# Shaping a nanobody against a DUF4352 protein from Peribacillus

The target is a DUF4352 domain-containing protein from Peribacillus, and the sequence used here may be just one domain of it.

Target sequence: MNETLNVGLIEVNIKEMKVMHATPDYSMIDFFHGYTHDEDFDIVKVNVEIKNNSDKKIKFSPVAFLETDRGEHLTWEDEIYLEELTGEIEGNSSKSGNIGFILNDGNIKGISVMSSDAVNDEGKVLAKGKSAEVAF

The binder is a nanobody of 118 residues, starting from this sequence: QVQLQESGGGLVQPGGSLRLSCIASGRTSSIFLMGWFRQVPGKERTFVSGIAGKKDSPYYVNSVKGRFTISRDRAKNTVYLQMNSLKPEDTAVYYCAAAVSVDEDPYWGQGTQVTVSS

A model of the two together, with the target as the first chain:
Amino acid sequence: MNETLNVGLIEVNIKEMKVMHATPDYSMIDFFHGYTHDEDFDIVKVNVEIKNNSDKKIKFSPVAFLETDRGEHLTWEDEIYLEELTGEIEGNSSKSGNIGFILNDGNIKGISVMSSDAVNDEGKVLAKGKSAEVAF
Amino acid sequence: QVQLQESGGGLVQPGGSLRLSCIASGRTSSIFLMGWFRQVPGKERTFVSGIAGKKDSPYYVNSVKGRFTISRDRAKNTVYLQMNSLKPEDTAVYYCAAAVSVDEDPYWGQGTQVTVSS
């Protein structure tokens, strides 16, 4: 599916949402202890593309908050992928990658995401953040 | 497609130190977890230490806690394992691992030999 948010001249395209179920074998359980002590866990993964259609460097987070239809509320601090999608994006450039979260209840039908504001390098808010619902 | 290359292994006396490095290349943007495992001949490869999340949250098997320190240089896509107070039982081939999906096998490096011997 494709969902598009426009935060001023920042365009966020949500390309894919996927829930994955993990049951690591015994030899791998300790590897995941940085994220969870559960032997079984679920991950939501969201693939995004971010385009800065301005000619200025902008500070932006595509997912500042995420909420599932099961009531879990997650923030950018809970994100597990190391793709540096939050932060500065150069003028007339794009980034793409994965945003992911471990879920307590992976039996979800959708998520609600909210971006940050788009902010210039002087701290001025150029556009208010937007939210979107993403479903199967 | 992630490639991992370890370095820094060698021969050291008990009580000595080594620093292992693991450089990741390829599609590193999909990595959500990195860590170190070790393997003694005739035994299964076992977990040593991992580093997770945006806060670089480290974690360790009990036998190395307090002696080993995992860290990451995000700009270089490199994970380090500082190994202090080495003991003969730390002798093993050390492997770097990177996870990109929980439902797929992790990527592995080729390994680097650490030998602790008087």
């Amino acid at each position: 599916m494709n969902e598009t948010l426009n935060v001023g001249l920042i365009e966020v395209n949500i390309k894919e949402m996927k829930v994955m179920h993990a049951t690591p074998d015994y030899s791998m359980i300790d590897f995941f202890h940085g994220y969870t002590h559960d032997e079984d866990f679920d991950i939501v993964k969201v693939n995004v593309e971010i385009k800065n259609n301005s000619d200025k460097k902008i500070k932006f987070s595509p997912v500042a908050f995420l909420e599932t239809d099961r009531g879990e509320h997650l923030t950018w601090e809970d994100e597990i992928y190391l793709e540096e999608l939050t932060g500065e994006i150069e003028g007339n450039s794009s980034k793409s990658g994965n945003i992911g979260f471990i879920l307590n209840d992976g039996n979800i039908k959708g998520i609600s995401v909210m971006s940050s504001d788009a902010v210039n390098d002087e701290g001025k808010v150029l556009a208010k953040g937007k939210s979107a619902e993403v479903a199967f | 497609q992630v490639q991992l290359q370890e370095s820094g292994g060698g021969l050291v006396q008990p009580g000595g130190s080594l620093r292992l490095s693991c450089i990741a290349s390829g599609r590193t943007s999909s990595i959500f977890l990195m860590g170190w495992f070790r393997q003694v001949p005739g035994k299964e490869r076992t977990f040593v230490s991992g580093i997770a999340g945006k806060k670089d949250s480290p974690y360790y098997v009990n036998s190395v806690k307090g002696r080993f320190t995992i860290s990451r240089d995000r700009a270089k896509n490199t994970v380090y394992l500082q190994m202090n107070s080495l003991k003969p039982e730390d002798t093993a081939v050390y492997y770097c691992a990177a996870a990109v999906s929980v439902d797929e096998d992790p990527y592995w490096g080729q390994g680097t030999q650490v030998t602790v011997s008087s």

The site includes a helical stretch bearing the target's Met28, Phe31, Phe32 and Tyr35, an acid-rich segment from Trp76 to Glu84, and neighbouring strands. Numbering runs sequentially along each chain, with no antibody scheme. All structures and binding outcomes here are computed, not measured.

Each step makes one or two swaps in the template, the best nanobody so far, and is judged against it.

## 1. Position 54 in CDR2

What happens if we change lysine 54 to arginine? Predicted affinity increases, and this design becomes the template.

Like the lysine, Arg54 hydrogen-bonds to the backbone of the target's Trp76, rests against that residue and forms a salt bridge with Glu79. Its other packing partner shifts from Glu79 to Glu77. Arginine's longer reach and broad charged tip may suit this acidic patch better.

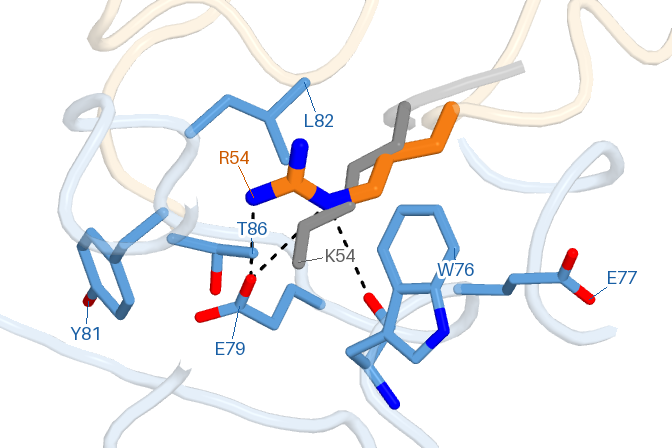
Lysine 54 to arginine near the target's Trp76, Glu77 and Glu79, with the old side chain gray, the new one orange and target residues blue. In every panel, a dashed line is a polar contact in that particular model; some don't hold up in repeat predictions, and the text doesn't count them.

## 2. Position 32 in CDR1

How does the design respond to changing phenylalanine 32 to valine? It ranks worse, so phenylalanine stays.

The nanobody's ring lies against the target's Phe32, Tyr35 and Ile80, while its backbone hydrogen-bonds to Tyr35. With valine, the complex cannot be modelled confidently. A short branched side chain probably covers too little of this hydrophobic surface.

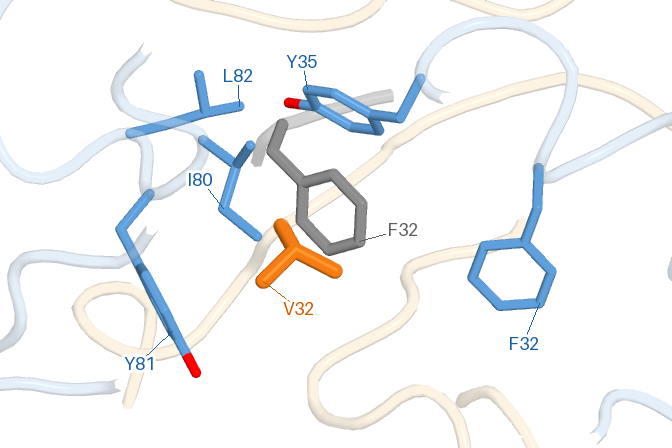
Phenylalanine 32 to valine, beside the target's Phe32, Tyr35 and Ile80.

## 3. Position 29 in CDR1

What comes of changing serine 29 to glycine? Predicted affinity is about the same, and the template keeps serine.

Ser29 touches the target's Glu84 and makes a backbone-to-backbone hydrogen bond with Glu83. Glycine makes that kind of bond with Leu82 instead, and some CDR2 contacts shift. Such bonds need no side chain, which may explain the tolerance.

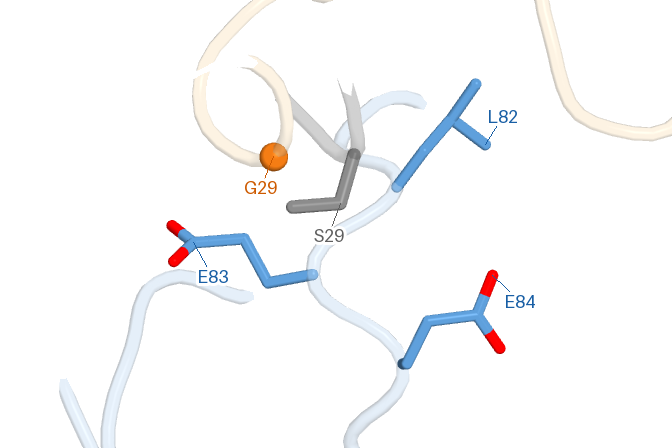
Serine 29 to glycine, with the target's Leu82, Glu83 and Glu84.

## 4. Position 52 in CDR2

What about alanine 52 to proline? The swap is predicted to strengthen binding and is carried forward.

Alanine sits against the target's Gly34 and Tyr35, and proline against Tyr35 alone, so the contacts do not explain the gain. Proline restricts the backbone and might hold CDR2 in a favorable shape.

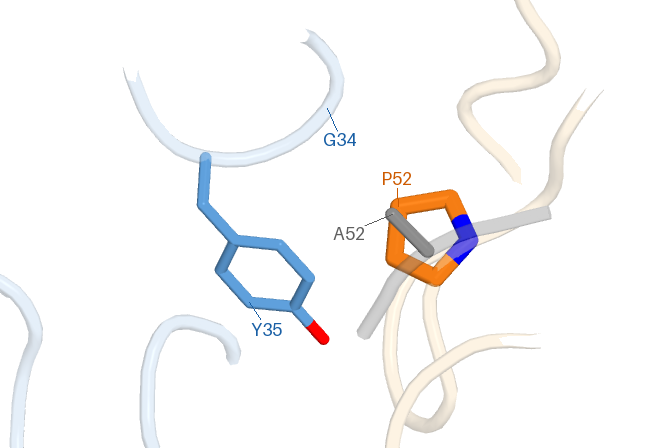
Alanine 52 to proline, next to the target's Gly34 and Tyr35.

## 5. Position 33 in CDR1

How does changing leucine 33 to valine play out? The result is a much poorer predicted binder, and leucine stays.

Leu33 nestles among the target's Phe31, Phe32 and Tyr35. Valine, a carbon shorter, still meets the phenylalanines but no longer reaches Tyr35. This aromatic cluster seems to demand a close fit as well as hydrophobicity.

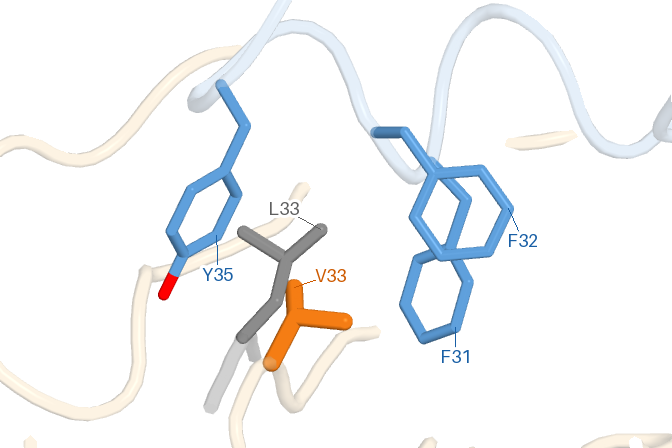
Leucine 33 to valine, among the target's Phe31, Phe32 and Tyr35.

## 6. Position 52 in CDR2

What follows from changing proline 52 to asparagine? Predicted affinity decreases, so the template holds.

Asn52 keeps proline's contact with the target's Tyr35 and adds a hydrogen bond to the Gly34 backbone. That bond may not repay the cost of taking a polar group out of water and losing proline's rigidity.

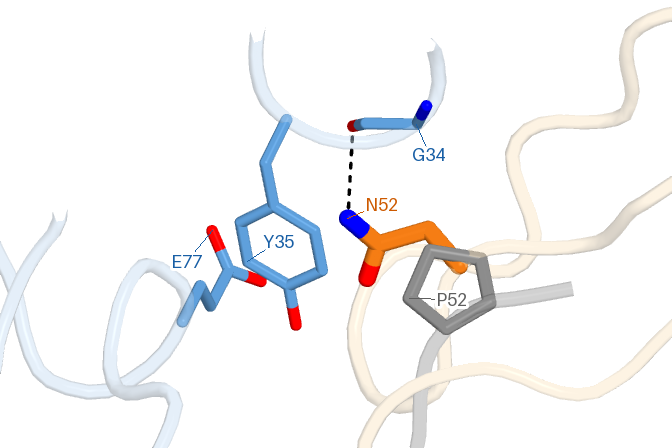
Proline 52 to asparagine, near the target's Gly34, Tyr35 and Glu77.

## 7. Position 103 in CDR3

What is the effect of changing aspartate 103 to glutamate? The design ranks better and takes over as the template.

The aspartate only grazes the target's Ala22. Glutamate packs against Met20, forms a salt bridge with Lys45 and hydrogen-bonds to Tyr81. The charge is the same, so the extra methylene probably helps by bringing it within reach of these partners.

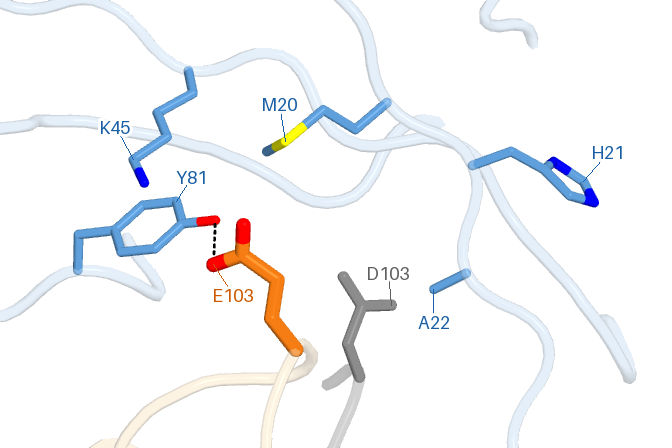
Aspartate 103 to glutamate, with the target's Met20, Ala22, Lys45 and Tyr81.

## 8. Positions 30 and 35 in CDR1

What if we change serine 30 to glutamine together with glycine 35 to phenylalanine? The pair is predicted to be very harmful and is dropped.

In the template, the nanobody's Ser30 just brushes the target's Leu82, and its Gly35 just brushes Phe31. The variant yields no reliable model of the complex. A ring in place of glycine could crowd the interface, but neither swap is tested alone.

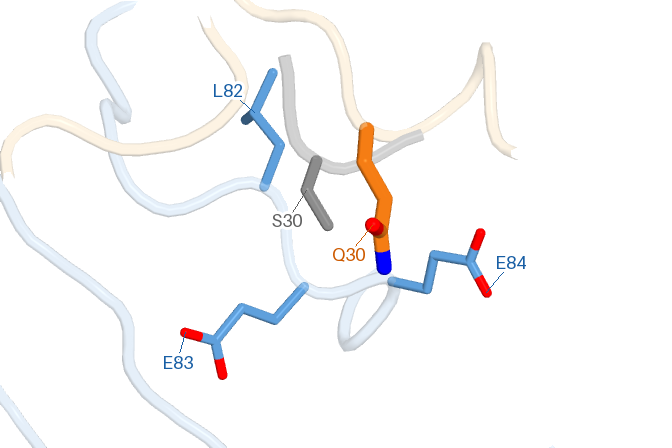
Serine 30 to glutamine, near the target's Leu82, Glu83 and Glu84.

## 9. Position 52 in CDR2

Where does changing proline 52 to isoleucine lead? Predicted affinity decreases sharply, and proline remains.

Proline rests on the target's Tyr35, whereas the isoleucine design has no trustworthy placement on the target. Isoleucine is nonpolar too, so its bulk or the loss of backbone restraint is a likelier cause than polarity.

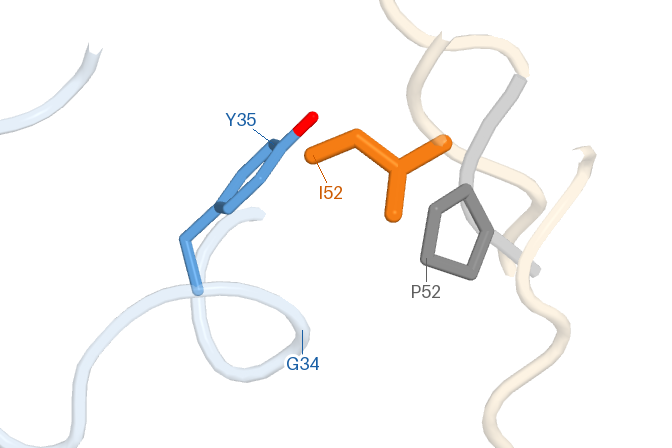
Proline 52 to isoleucine, beside the target's Gly34 and Tyr35.

## 10. Positions 33 and 54

How does the nanobody fare on changing leucine 33 to methionine and arginine 54 to phenylalanine? It ranks far worse, and neither swap is kept.

Leu33 fits the target's aromatic cluster, and Arg54 pairs with its Glu79. With both replaced, the modelled binding mode is uncertain. Phenylalanine cannot form a salt bridge, and flexible methionine may fit less snugly, but their effects cannot be separated.

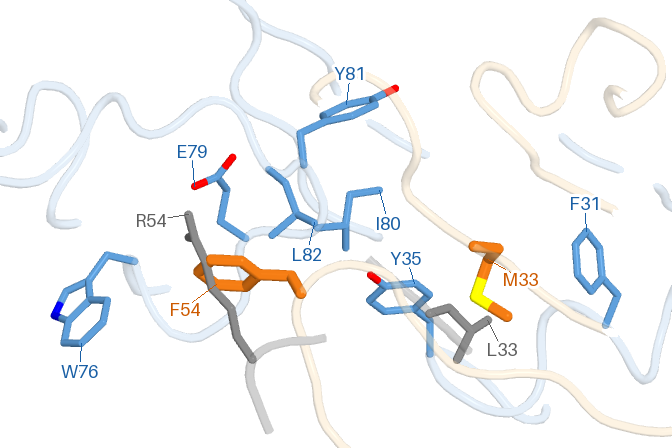
Arginine 54 to phenylalanine and leucine 33 to methionine, with the target's Phe31, Tyr35, Trp76 and Glu79.

## 11. Positions 30 and 55

What do serine 30 to aspartate and lysine 55 to arginine do together? They are predicted to weaken binding greatly, leaving the template as it is.

Where serine hardly touches the target, Asp30 puts a negative charge near its Glu83. Lys55 lies against the target's Glu77 and Asp78 and forms a salt bridge with Asp78, but Arg55 finds no stable partner. Repulsion, the lost bridge or both could be responsible.

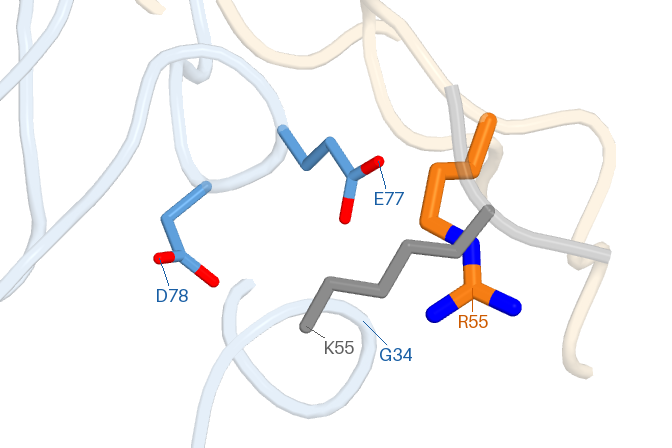
Lysine 55 to arginine, near the target's Gly34, Glu77 and Asp78.

## 12. Positions 32 and 53

What happens on changing phenylalanine 32 to tyrosine and glycine 53 to methionine? This is a better predicted binder, and both swaps enter the template.

Tyr32 keeps the backbone hydrogen bond to the target's Tyr35 and the packing against Tyr35, Ile80 and Leu82, though it loses Phe32. Met53, like glycine, scarcely meets Tyr35. Nearby, the nanobody's Pro52 and Lys55 gain contacts around the target's Gly34 and Tyr35, while its Tyr59 loses some. CDR2 may settle more favorably, but neither swap can be credited alone.

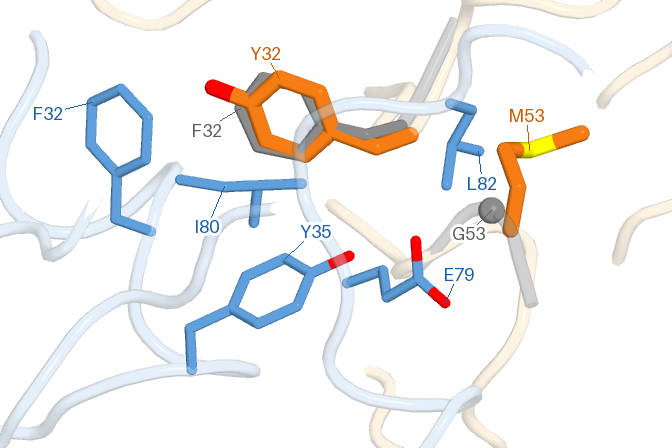
Phenylalanine 32 to tyrosine and glycine 53 to methionine, with the target's Phe32, Tyr35, Ile80 and Leu82.

## 13. Position 30 in CDR1

What does changing serine 30 to arginine bring? The swap is predicted to be harmless but no real help, so serine stays.

In this template, Ser30 hydrogen-bonds to the backbone of the target's Leu82. Arginine trades that for packing and a salt bridge with Glu83. The exchange appears even, perhaps because water competes for these charges.

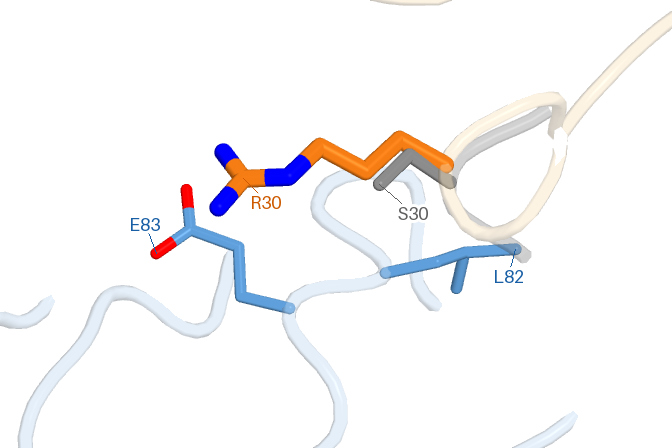
Serine 30 to arginine, beside the target's Leu82 and Glu83.

## 14. Position 52 in CDR2

What is the result of changing proline 52 to tryptophan? The design ranks much worse and is set aside.

Proline now sits against the target's Gly34 and Tyr35, while tryptophan contacts Ile80 instead. The nanobody's Tyr32 and Leu33 also lose their hold on Tyr35. Alongside asparagine and isoleucine, this suggests a space suited only to compact residues.

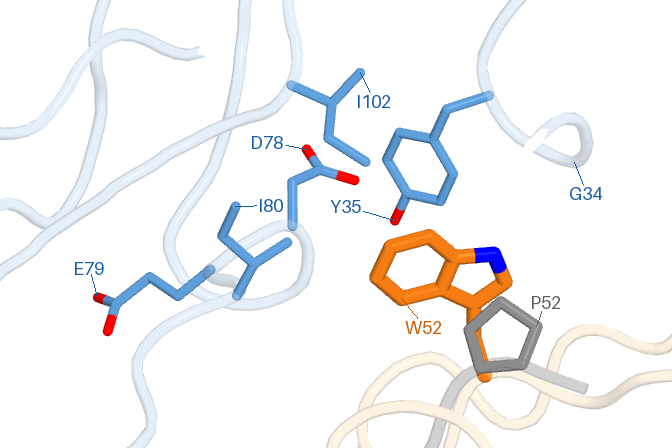
Proline 52 to tryptophan, with the target's Gly34, Tyr35 and Ile80.

## 15. Positions 54 and 59 in CDR2

What if we change arginine 54 to asparagine and tyrosine 59 to arginine? Predicted affinity decreases steeply, so both original residues stay.

Asn54 touches only the target's Glu77, giving up the Glu79 salt bridge and the contacts with Trp76 and Leu82. Arg59 keeps tyrosine's contact with His33 and hydrogen-bonds to its backbone, but loses Asp30. The nanobody's Glu103 also loses its bond to Tyr81. Losing Arg54 is a plausible cause, though the swap at 59 may contribute.

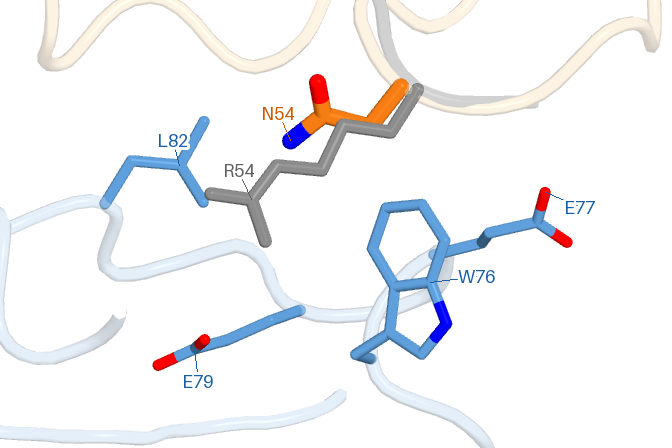
Arginine 54 to asparagine, near the target's Trp76, Glu77, Glu79 and Leu82.

## 16. Positions 33 and 97

How do leucine 33 to tyrosine and, in CDR3, alanine 97 to valine turn out? Together they are predicted to weaken binding markedly and are not kept.

Tyr33 still meets the target's Phe31 and Tyr35 and adds a hydrogen bond to the Phe31 backbone, but loses Phe32. Val97 touches Phe31, as alanine does. The nanobody's Pro52 and Lys55 lose contacts around Gly34 and Tyr35, so added bulk at either swapped position may be displacing CDR2.

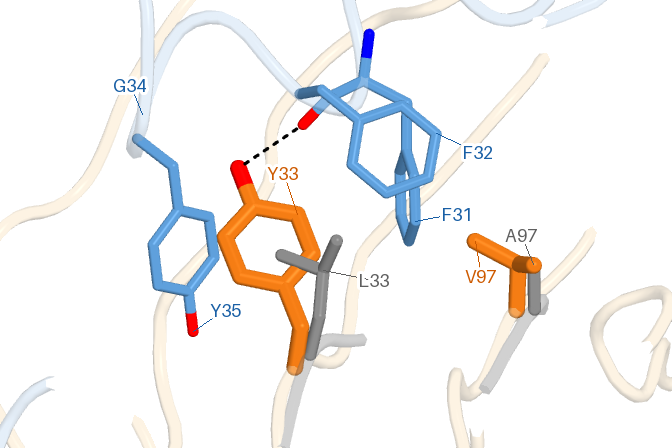
Leucine 33 to tyrosine and alanine 97 to valine, with the target's Phe31, Phe32, Gly34 and Tyr35.

## The resulting nanobody

The best design comes from step 12 and carries Tyr32, Pro52, Met53, Arg54 and Glu103. It ranks far better than the start, and its interface is predicted with confidence.

Final sequence: QVQLQESGGGLVQPGGSLRLSCIASGRTSSIYLMGWFRQVPGKERTFVSGIPMRKDSPYYVNSVKGRFTISRDRAKNTVYLQMNSLKPEDTAVYYCAAAVSVEEDPYWGQGTQVTVSS

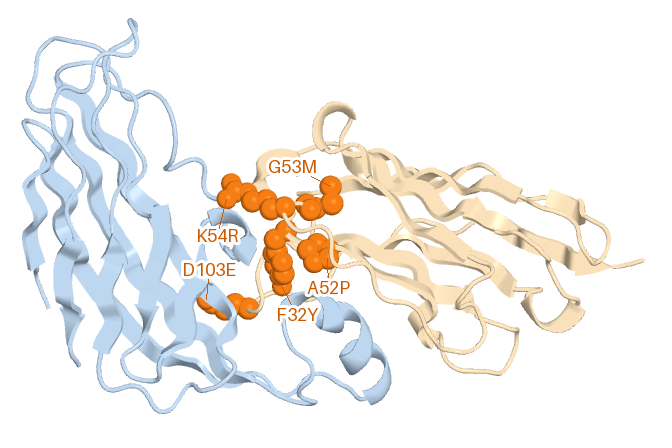
The whole final complex, with the target pale blue, the nanobody pale orange and side chains that differ from the start as orange spheres.

## What this target wants

The predictions favor closely fitted hydrophobic side chains over the target's Met28, Phe31, Phe32 and Tyr35. On the nanobody, that means leucine at 33, an aromatic ring at 32 and a compact residue at 52, with proline the best tried. The nanobody's Phe37, Phe47, Ala97, Ala99, Pro106 and Trp108 complete the cover over Met28 and Phe31, though none is varied alone.

Around this core, the predictions favor charges that reach their partners: Arg54 for the target's Glu79 and Glu103 for its Lys45. Lys55, paired with the target's Asp78, also looks worth keeping. Positions 29 and 30 are more forgiving, tolerating glycine and arginine respectively.

The predictions argue against shrinking 32 or 33 to valine and against larger side chains at 52. Evidence from paired swaps adds weaker warnings against removing the charge at 54, placing an acid at 30, or adding bulk at 33, 35 or 97.